How does a small protein hold on to a surface that mixes greasy side chains with charged and polar ones? It has to cover the hydrocarbon, find partners for any polar groups it buries, and keep its own fold while doing so. That is the problem at our site on a phage metallopeptidase domain-containing protein from a Spirochaetota bacterium, where helices, loops and an exposed strand edge lie close together.

The target sequence, possibly one domain of the protein, is: MAGDTINLSDFMTFLLQDIITATPLFSHIDMNRVLVCSAYNKKVTGGGIFAKVVPLRFENGVTVKKFRNHWYAFPKIMNNGFEILYIVYFYIPRYFDLPAYEKLNVAFHELYHINPEFNGDVRRMGAYKFSHGYSKEHFNNQFKDELSHYYNKIKNTPLYAILEMNFAQIAEHFETVYTRNMKVPRPKKIKDT

We start from this 63-residue minibinder: MRRRYRSSSRSSSGSGLTSDTLEELIETATSQIKQMKAQGASEEFIETLTNLLESLERKRRRQ

Modelled complex:
């Protein structure tokens, strides 16, 4: 067996839990019900994204939704007795190639998308621009102080040292890099009548 | 669905994790595992954190 390995999805799980533990704004989040995955993005420029949160329930946390006379539900994903409510994806290599502070900013951004009621829905911003309200800047301003506080907690710690590494550096430092991949679940029509 | 990436073994101009940095990260991960066990976290969540810890300890031993 090769000696040095790292699973970056496991690392991001550790990071998100550390953020949640340190940040009362996220005290509603139970990581037992959040699965962290990576996605591969071949896009070099443009509309490529760094991360996303996928809710596994509909608006207000309802488990089924009617659309054009048919009922839909997300597939249930169980993790040793816990139903997963959210999947958080980090895109390889783009996310890990971000500057360290921006890696934290993106992580906070995704956590902030999780509805404060932790019901499997995304956070709804006032004027119903659900993901960002009026702008990405406005959305990010809602956790700006919490982000700064967490940065100051970790900026001189080994956790931040890993965040300063880009993907190539991580892959060079560890012989083998793993991630957890899962196809994004989509609502399925309920077999009925 | 586990995706594998293999690096070349060529050293880079950038620094990797130092031995001291790795030791401190191992201590942090160990503490998080203990805290999450005490809070009743699921076996699979604990396994995720434990896998990370084992990877870091393995890396430490090779330095």
């Amino acid at each position: 067996m090769a000696g040095d390995t790292i699973n970056l999805s496991d690392f991001m799980t550790f990071l998100l839990q550390d953020i949640i533990t340190a940040t009362p704004l996220f005290s509603h989040i139970d990581m037992n019900r959040v699965l962290v995955c990576s996605a591969y993005n071949k896009k070099v420029t443009g509309g490529g994204i760094f991360a996303k949160v996928v809710p596994l329930r509909f608006e207000n946390g309802v488990t089924v939704k009617k659309f054009r006379n048919h009922w839909y539900a997300f597939p249930k994903i169980m993790n040793n007795g816990f139903e997963i409510l959210y999947i958080v994806y980090f895109y390889i290599p783009r996310y890990f190639d971000l500057p360290a502070y921006e890696k934290l900013n993106v992580a906070f951004h995704e956590l902030y998308h999780i509805n404060p009621e932790f019901n499997g829905d995304v956070r709804r911003m006032g004027a119903y621009k659900f993901s960002h309200g009026y702008s990405k800047e406005h959305f990010n301003n809602q956790f700006k102080d919490e982000l700064s506080h967490y940065y100051n907690k970790i900026k001189n710690t080994p956790l931040y040292a890993i965040l300063e590494m880009n993907f190539a550096q991580i892959a060079e430092h560890f012989e083998t890099v793993y991630t957890r991949n899962m196809k994004v679940p989509r609502p399925k029509k309920i077999k009925d009548t | 669905m586990r995706r594998r990436y293999r690096s070349s073994s060529r050293s880079s101009s950038g620094s990797g994790l130092t031995s001291d940095t790795l030791e401190e990260l191992i201590e942090t991960a160990t503490s998080q595992i203990k805290q999450m066990k005490a809070q009743g976290a699921s076996e699979e969540f604990i396994e995720t954190l434990t896998n990370l810890l084992e990877s870091l300890e393995r890396k430490r031993r090779r330095q």

It has an opening strand, a long loop and two helices. Every swap is in the binder, and each mutant is compared with the template, the best design so far. All the structures and effects we will see are predictions from computer models, untested at the bench.

## Mutant 1

We begin with S7→N + K59→E. Loop residue S7 touches target A171 and pairs its backbone with target E175. K59, in the second helix, forms a salt bridge with target D4 and lies against target H173 and F174.

The result is a large predicted loss, and the template stands. No reliable binding mode emerges. A glutamate beside the target's aspartate probably turns attraction into repulsion, though the asparagine may share the blame.

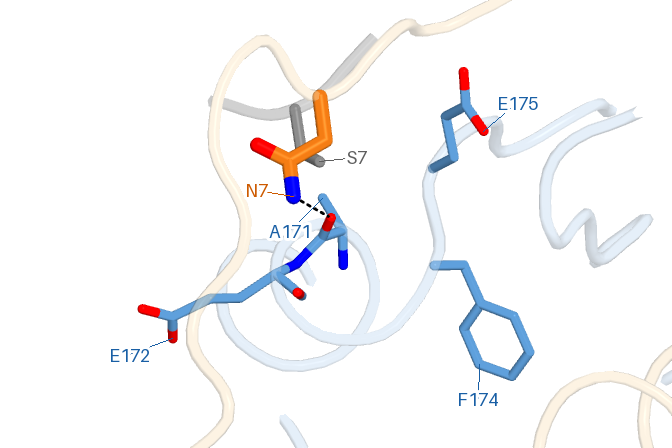
S7→N beside target A171, E172, F174 and E175, with the old side chain gray, the new one orange and target residues blue. Only one of the repeated predictions is pictured each time, with dashes for its possible hydrogen bonds; some don't hold up in repeat predictions, and the text doesn't count them.

## Mutant 2

Next is L25→I + E43→K + E44→D. In the first helix, L25 nestles against target F14, L159 and I162. In the second, E43 grazes target N80, while E44 touches target N79 and hydrogen-bonds to the N80 backbone.

This is predicted to be harmful, so we discard it. The complex becomes too uncertain to read. Isoleucine branches close to the backbone and aspartate has less reach than glutamate, so either could spoil the fit.

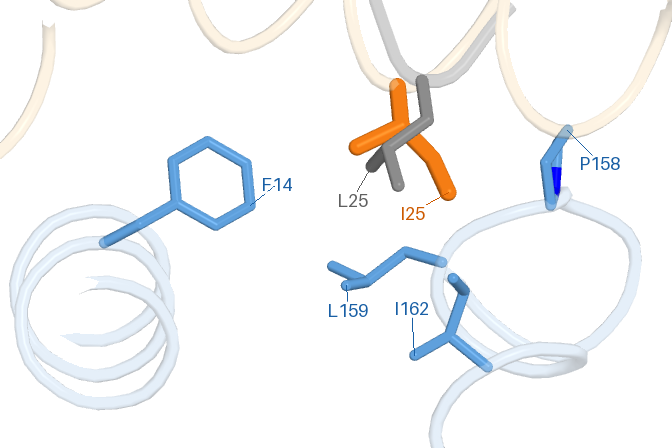
L25→I with target F14, P158, L159 and I162.

## Mutant 3

Now take Y5→F + S11→K + K59→L. Strand residue Y5 pairs with the backbone of target V177 and rests its ring among target I92, F167, V177 and T179. The loop backbone at S11 bonds to target E172, and K59 has its salt bridge to target D4.

The trio is predicted to be strongly deleterious, and we keep none of it. With no dependable placement of the binder, we cannot tell which swap is responsible.

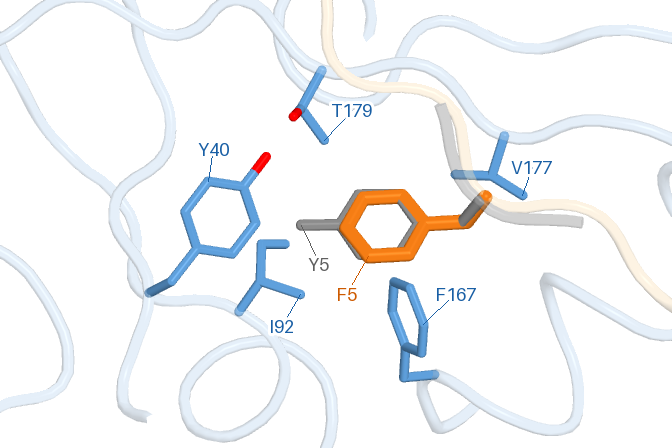
Y5→F with target Y40, I92, F167, V177 and T179.

## Mutant 4

M36→Q changes a first-helix methionine that lies against target Q17.

We get a predicted loss and stay with the template. The models no longer settle on a binding mode. Glutamine is about as long as methionine, which suggests that the flexible, nonpolar end of the side chain matters here.

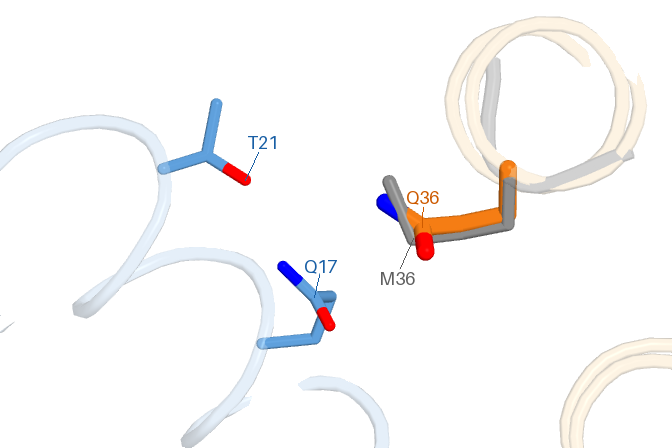
M36→Q with target Q17 and T21.

## Mutant 5

In R2→S + G16→Q, the strand's R2 leans on target Y178, and the loop's G16 just brushes target M165 and H173.

The pair is predicted to be neutral and is not carried forward. S2 only skims Y178 and its neighbors, and Q16 finds no lasting partner. Neither original side chain seems essential.

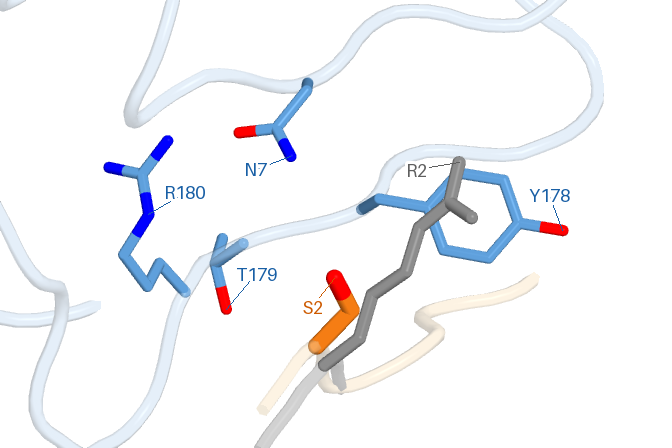
R2→S with target N7, Y178, T179 and R180.

## Mutant 6

Consider Y5→F + L56→F. Y5 sits in the target patch around F167 and V177, while L56, in the second helix, hardly reaches target F174.

Here is a large predicted gain, and this mutant becomes the template. F5 keeps its backbone pairing and its contact with F167 and V177, and F56 reaches target I162. The binder's S15 backbone also bonds to target H173, and its L52 meets target D10. The larger ring at 56 plausibly fills space against a hydrophobic surface, and shedding the hydroxyl at 5 may help, but we cannot divide the credit.

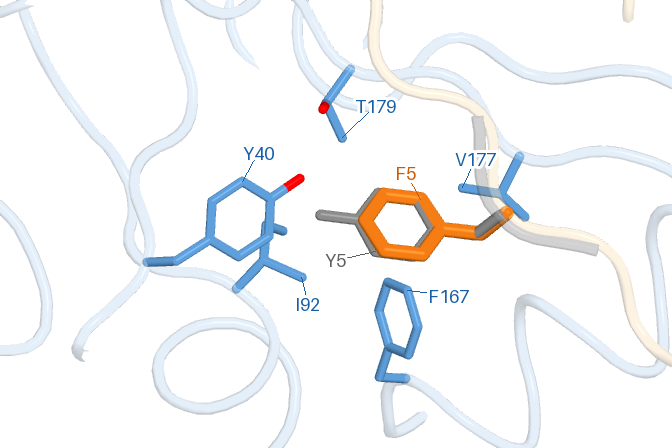
Y5→F with target Y40, I92, F167, V177 and T179.

## Mutant 7

F45→K replaces a second-helix ring that rests on target T13, Q17 and M31.

This swap alone is predicted to be very harmful, and the template is unchanged. No convincing complex forms. Lysine probably fails to supply the broad nonpolar face of the ring, and it brings a charge that is costly to bury.

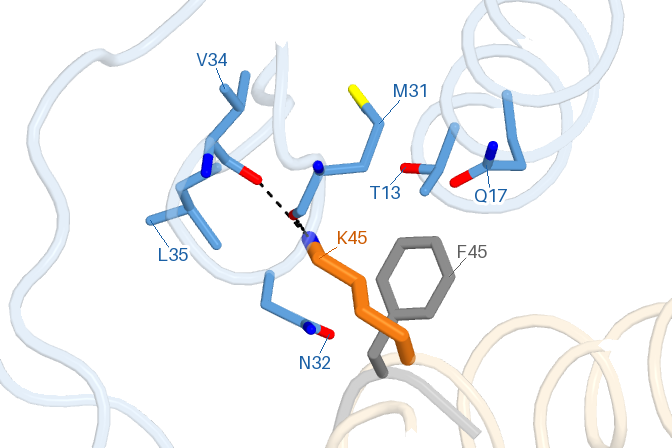
F45→K with target T13, Q17, M31, N32, V34 and L35.

## Mutant 8

F5→V + F45→M alters two rings, the first on target F167 and V177, the second on target T13, Q17 and M31.

A large predicted loss follows, so both phenylalanines stay. V5 has no stable contact with the target, and even its backbone pairing is gone. M45 holds T13 and M31 but lets go of Q17. Being hydrophobic is apparently not enough, and size and shape count at one or both positions.

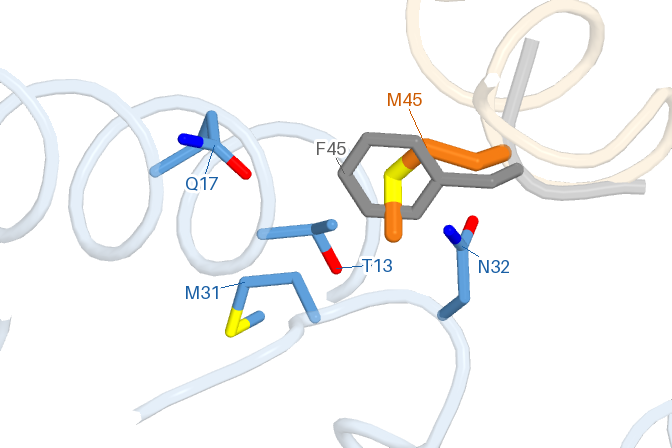
F45→M with target T13, Q17, M31 and N32.

## Mutant 9

With T48→H we move a turn along the second helix, where threonine touches target D10 and T13.

The swap is predicted to be beneficial and enters the template. H48 remains against D10 and now packs against and hydrogen-bonds to target R180, while the binder's L49 picks up T13. A polar side chain that can engage R180 likely suits this charged spot.

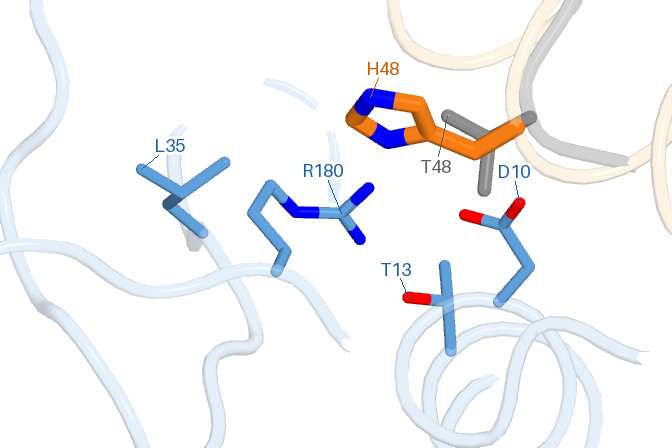
T48→H with target D10, T13, L35 and R180.

## Mutant 10

Q35→H + M36→F + K37→A rewrites a stretch of the first helix. Q35 grazes target T21, M36 lies on target Q17, and K37 has no regular partner on the target.

We see a large predicted loss and drop all three. The binder's position is now unclear. A rigid ring may fit poorly where methionine could bend, but the neighboring swaps could also disturb the helix.

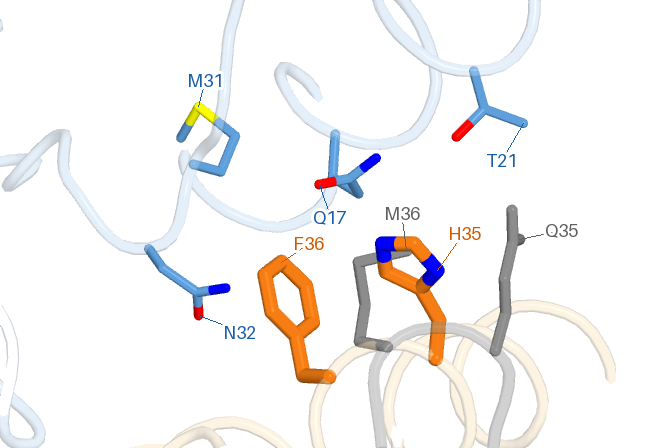
M36→F + Q35→H with target Q17, T21, M31 and N32.

## Mutant 11

Now R3→E + M36→Y + E43→L. Strand residue R3 touches target Y40 and pairs with the backbone of target T179. M36 rests on target Q17, and E43 is only loosely in touch with target N80.

This set is predicted to be strongly deleterious and is set aside. Yet E3 adds hydrogen bonds to target Y40 and N181, Y36 bonds to Q17, and L43 still grazes N80. The binder's Q32 does lose its bond to the backbone of target F14, perhaps because of the nearby tyrosine. The contacts do not explain so big a drop.

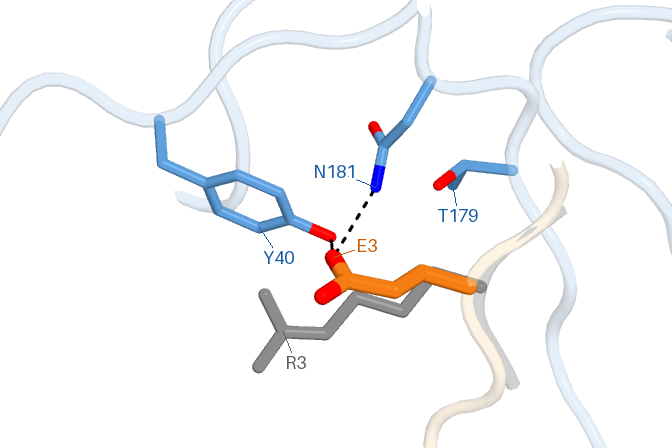
R3→E with target Y40, T179 and N181.

## Mutant 12

We turn to R2→L + A29→V + K59→L. R2 leans on target Y178, and A29, in the first helix, scarcely reaches target F14. K59 pairs with target D4 and lies along target H173 and F174.

Together they give a predicted gain and make the new template. L2 keeps Y178, V29 packs against F14, and L59 keeps H173 and F174 without the salt bridge. The binder's N51 now bonds to target D10, and its F56 meets F174, though its F5 and L49 slip from target Y40 and T13, respectively. Fuller nonpolar packing is a likely explanation, with no single swap isolated.

Both Y5→F and K59→L from mutant 3 are now in the template. That casts suspicion on S11→K, although the surrounding sequence has changed.

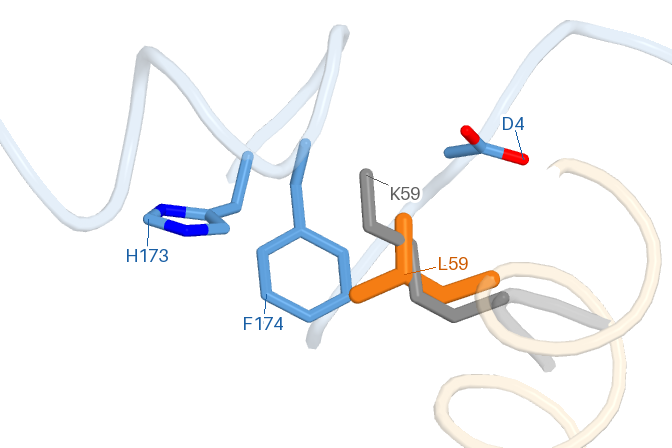
K59→L with target D4, H173 and F174.

## Mutant 13

In T21→P + T28→M + H48→S, the first helix's T21 and T28 touch target P158 and F14, respectively. H48 sits between target D10 and R180.

The combination is predicted to be harmless but no improvement, so the template stays. The binder shifts: P21 keeps P158, M28 moves to target L159, and S48 hydrogen-bonds to both D10 and R180. The binder's L17 leaves target I162, M165 and H173, while its R62 bonds to the H173 backbone. These changes may cancel out, and serine seems able to do histidine's polar job.

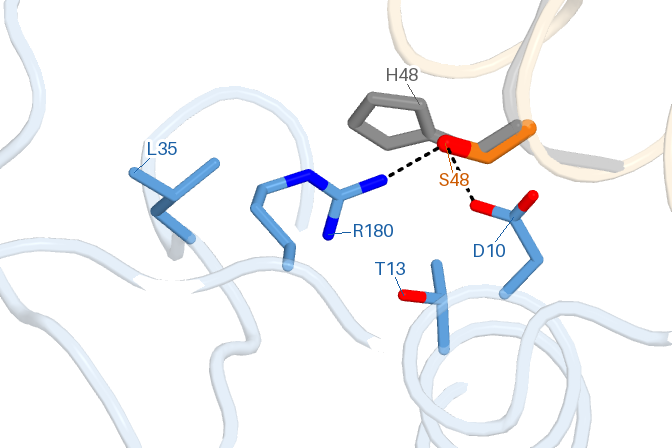
H48→S with target D10, T13, L35 and R180.

## Mutant 14

E24→Q removes a charge from a first-helix residue that touches target P158.

There is essentially no predicted change, and we retain glutamate. Q24 touches the same proline. Elsewhere, the binder's S42 gains a bond to target N32 and its L25 loses target L159. The charge at 24 appears to matter little.

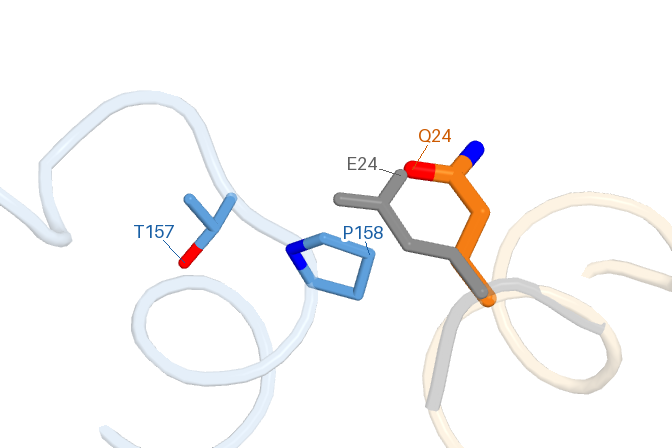
E24→Q with target T157 and P158.

## Mutant 15

Take S42→D + N51→D + R58→F. S42, between the helices, bonds through its backbone to target N32 and touches target F82. In the second helix, N51 bonds to target D10 and R58 lies on target M1.

These swaps are predicted to be very harmful, and none is kept. No trustworthy arrangement remains. Aspartate at 51 cannot readily donate a hydrogen bond and would repel D10, which is one possible cause.

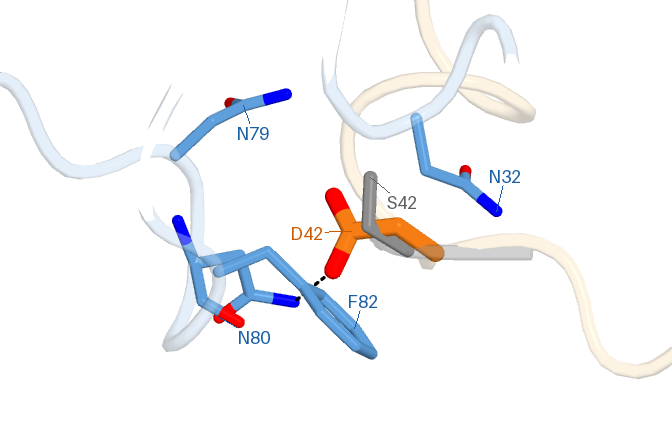
S42→D with target N32, N79, N80 and F82.

## Mutant 16

Here we have M1→Q + S42→Y + N51→K. The binder's M1 pairs with the backbone of target N181, S42 sits by target N32 and F82, and N51 bonds to target D10.

The outcome is a large predicted loss, leaving the template as it was. Q1 and Y42 preserve the backbone bonds, Y42 adds packing against N32, and the binder's R58 bonds to the backbone of target G3. K51 barely reaches D10 despite its opposite charge. Losing that hydrogen bond may contribute, but the contacts explain the result only in part.

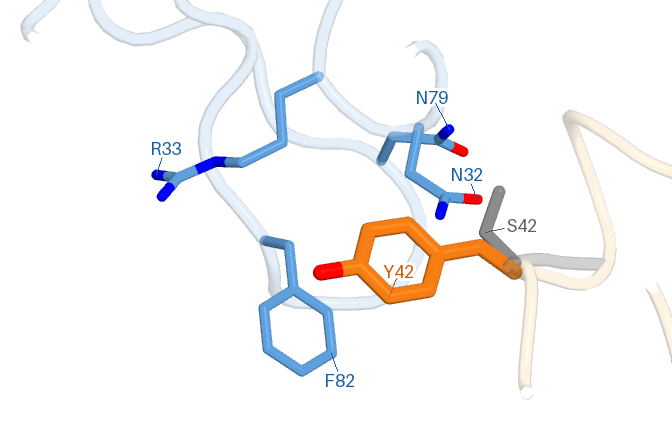
S42→Y with target N32, R33, N79 and F82.

## What this target wants

The best design overall is mutant 12, carrying R2→L + Y5→F + A29→V + T48→H + L56→F + K59→L. It shows a large predicted gain over the start, with a confidently modelled interface.

Its sequence is: MLRRFRSSSRSSSGSGLTSDTLEELIETVTSQIKQMKAQGASEEFIEHLTNLLESFERLRRRQ

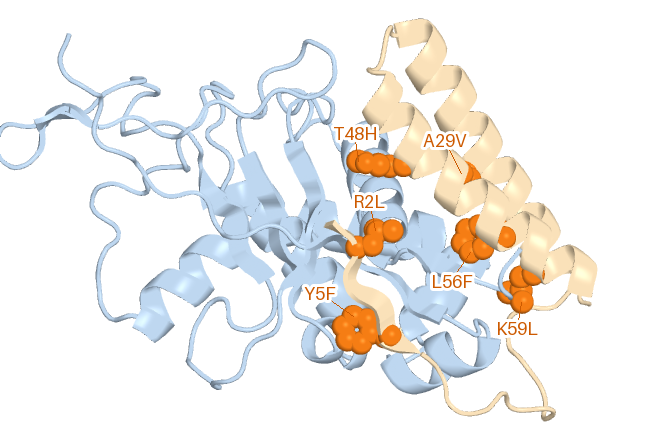
The final complex, with the target pale blue, the binder pale orange and side chains that differ from the start as orange spheres.

The predictions favor a binder strand paired along target V177, T179 and N181, with an aromatic ring at binder position 5. They also favor nonpolar helix faces: binder V29, L49 and L52 on target F14, binder L25 and F56 on target I162, and binder F56 and L59 on target F174. The salt bridge from binder position 59 appears dispensable.

Single swaps give the clearest guidance. They favor phenylalanine over lysine at binder position 45, methionine over glutamine at 36, and histidine over threonine at 48, where a hydrogen bond to target R180 seems useful. Binder positions 2, 16 and 24 look tolerant.

With less certainty, since these swaps came in groups, the predictions argue against smaller side chains at binder positions 5 and 45, rings at 36, glutamate at 59, and replacing the binder's S42 or N51. They favor a close fit to the target's hydrophobic patches, and extra hydrogen bonds alone do not ensure a predicted gain.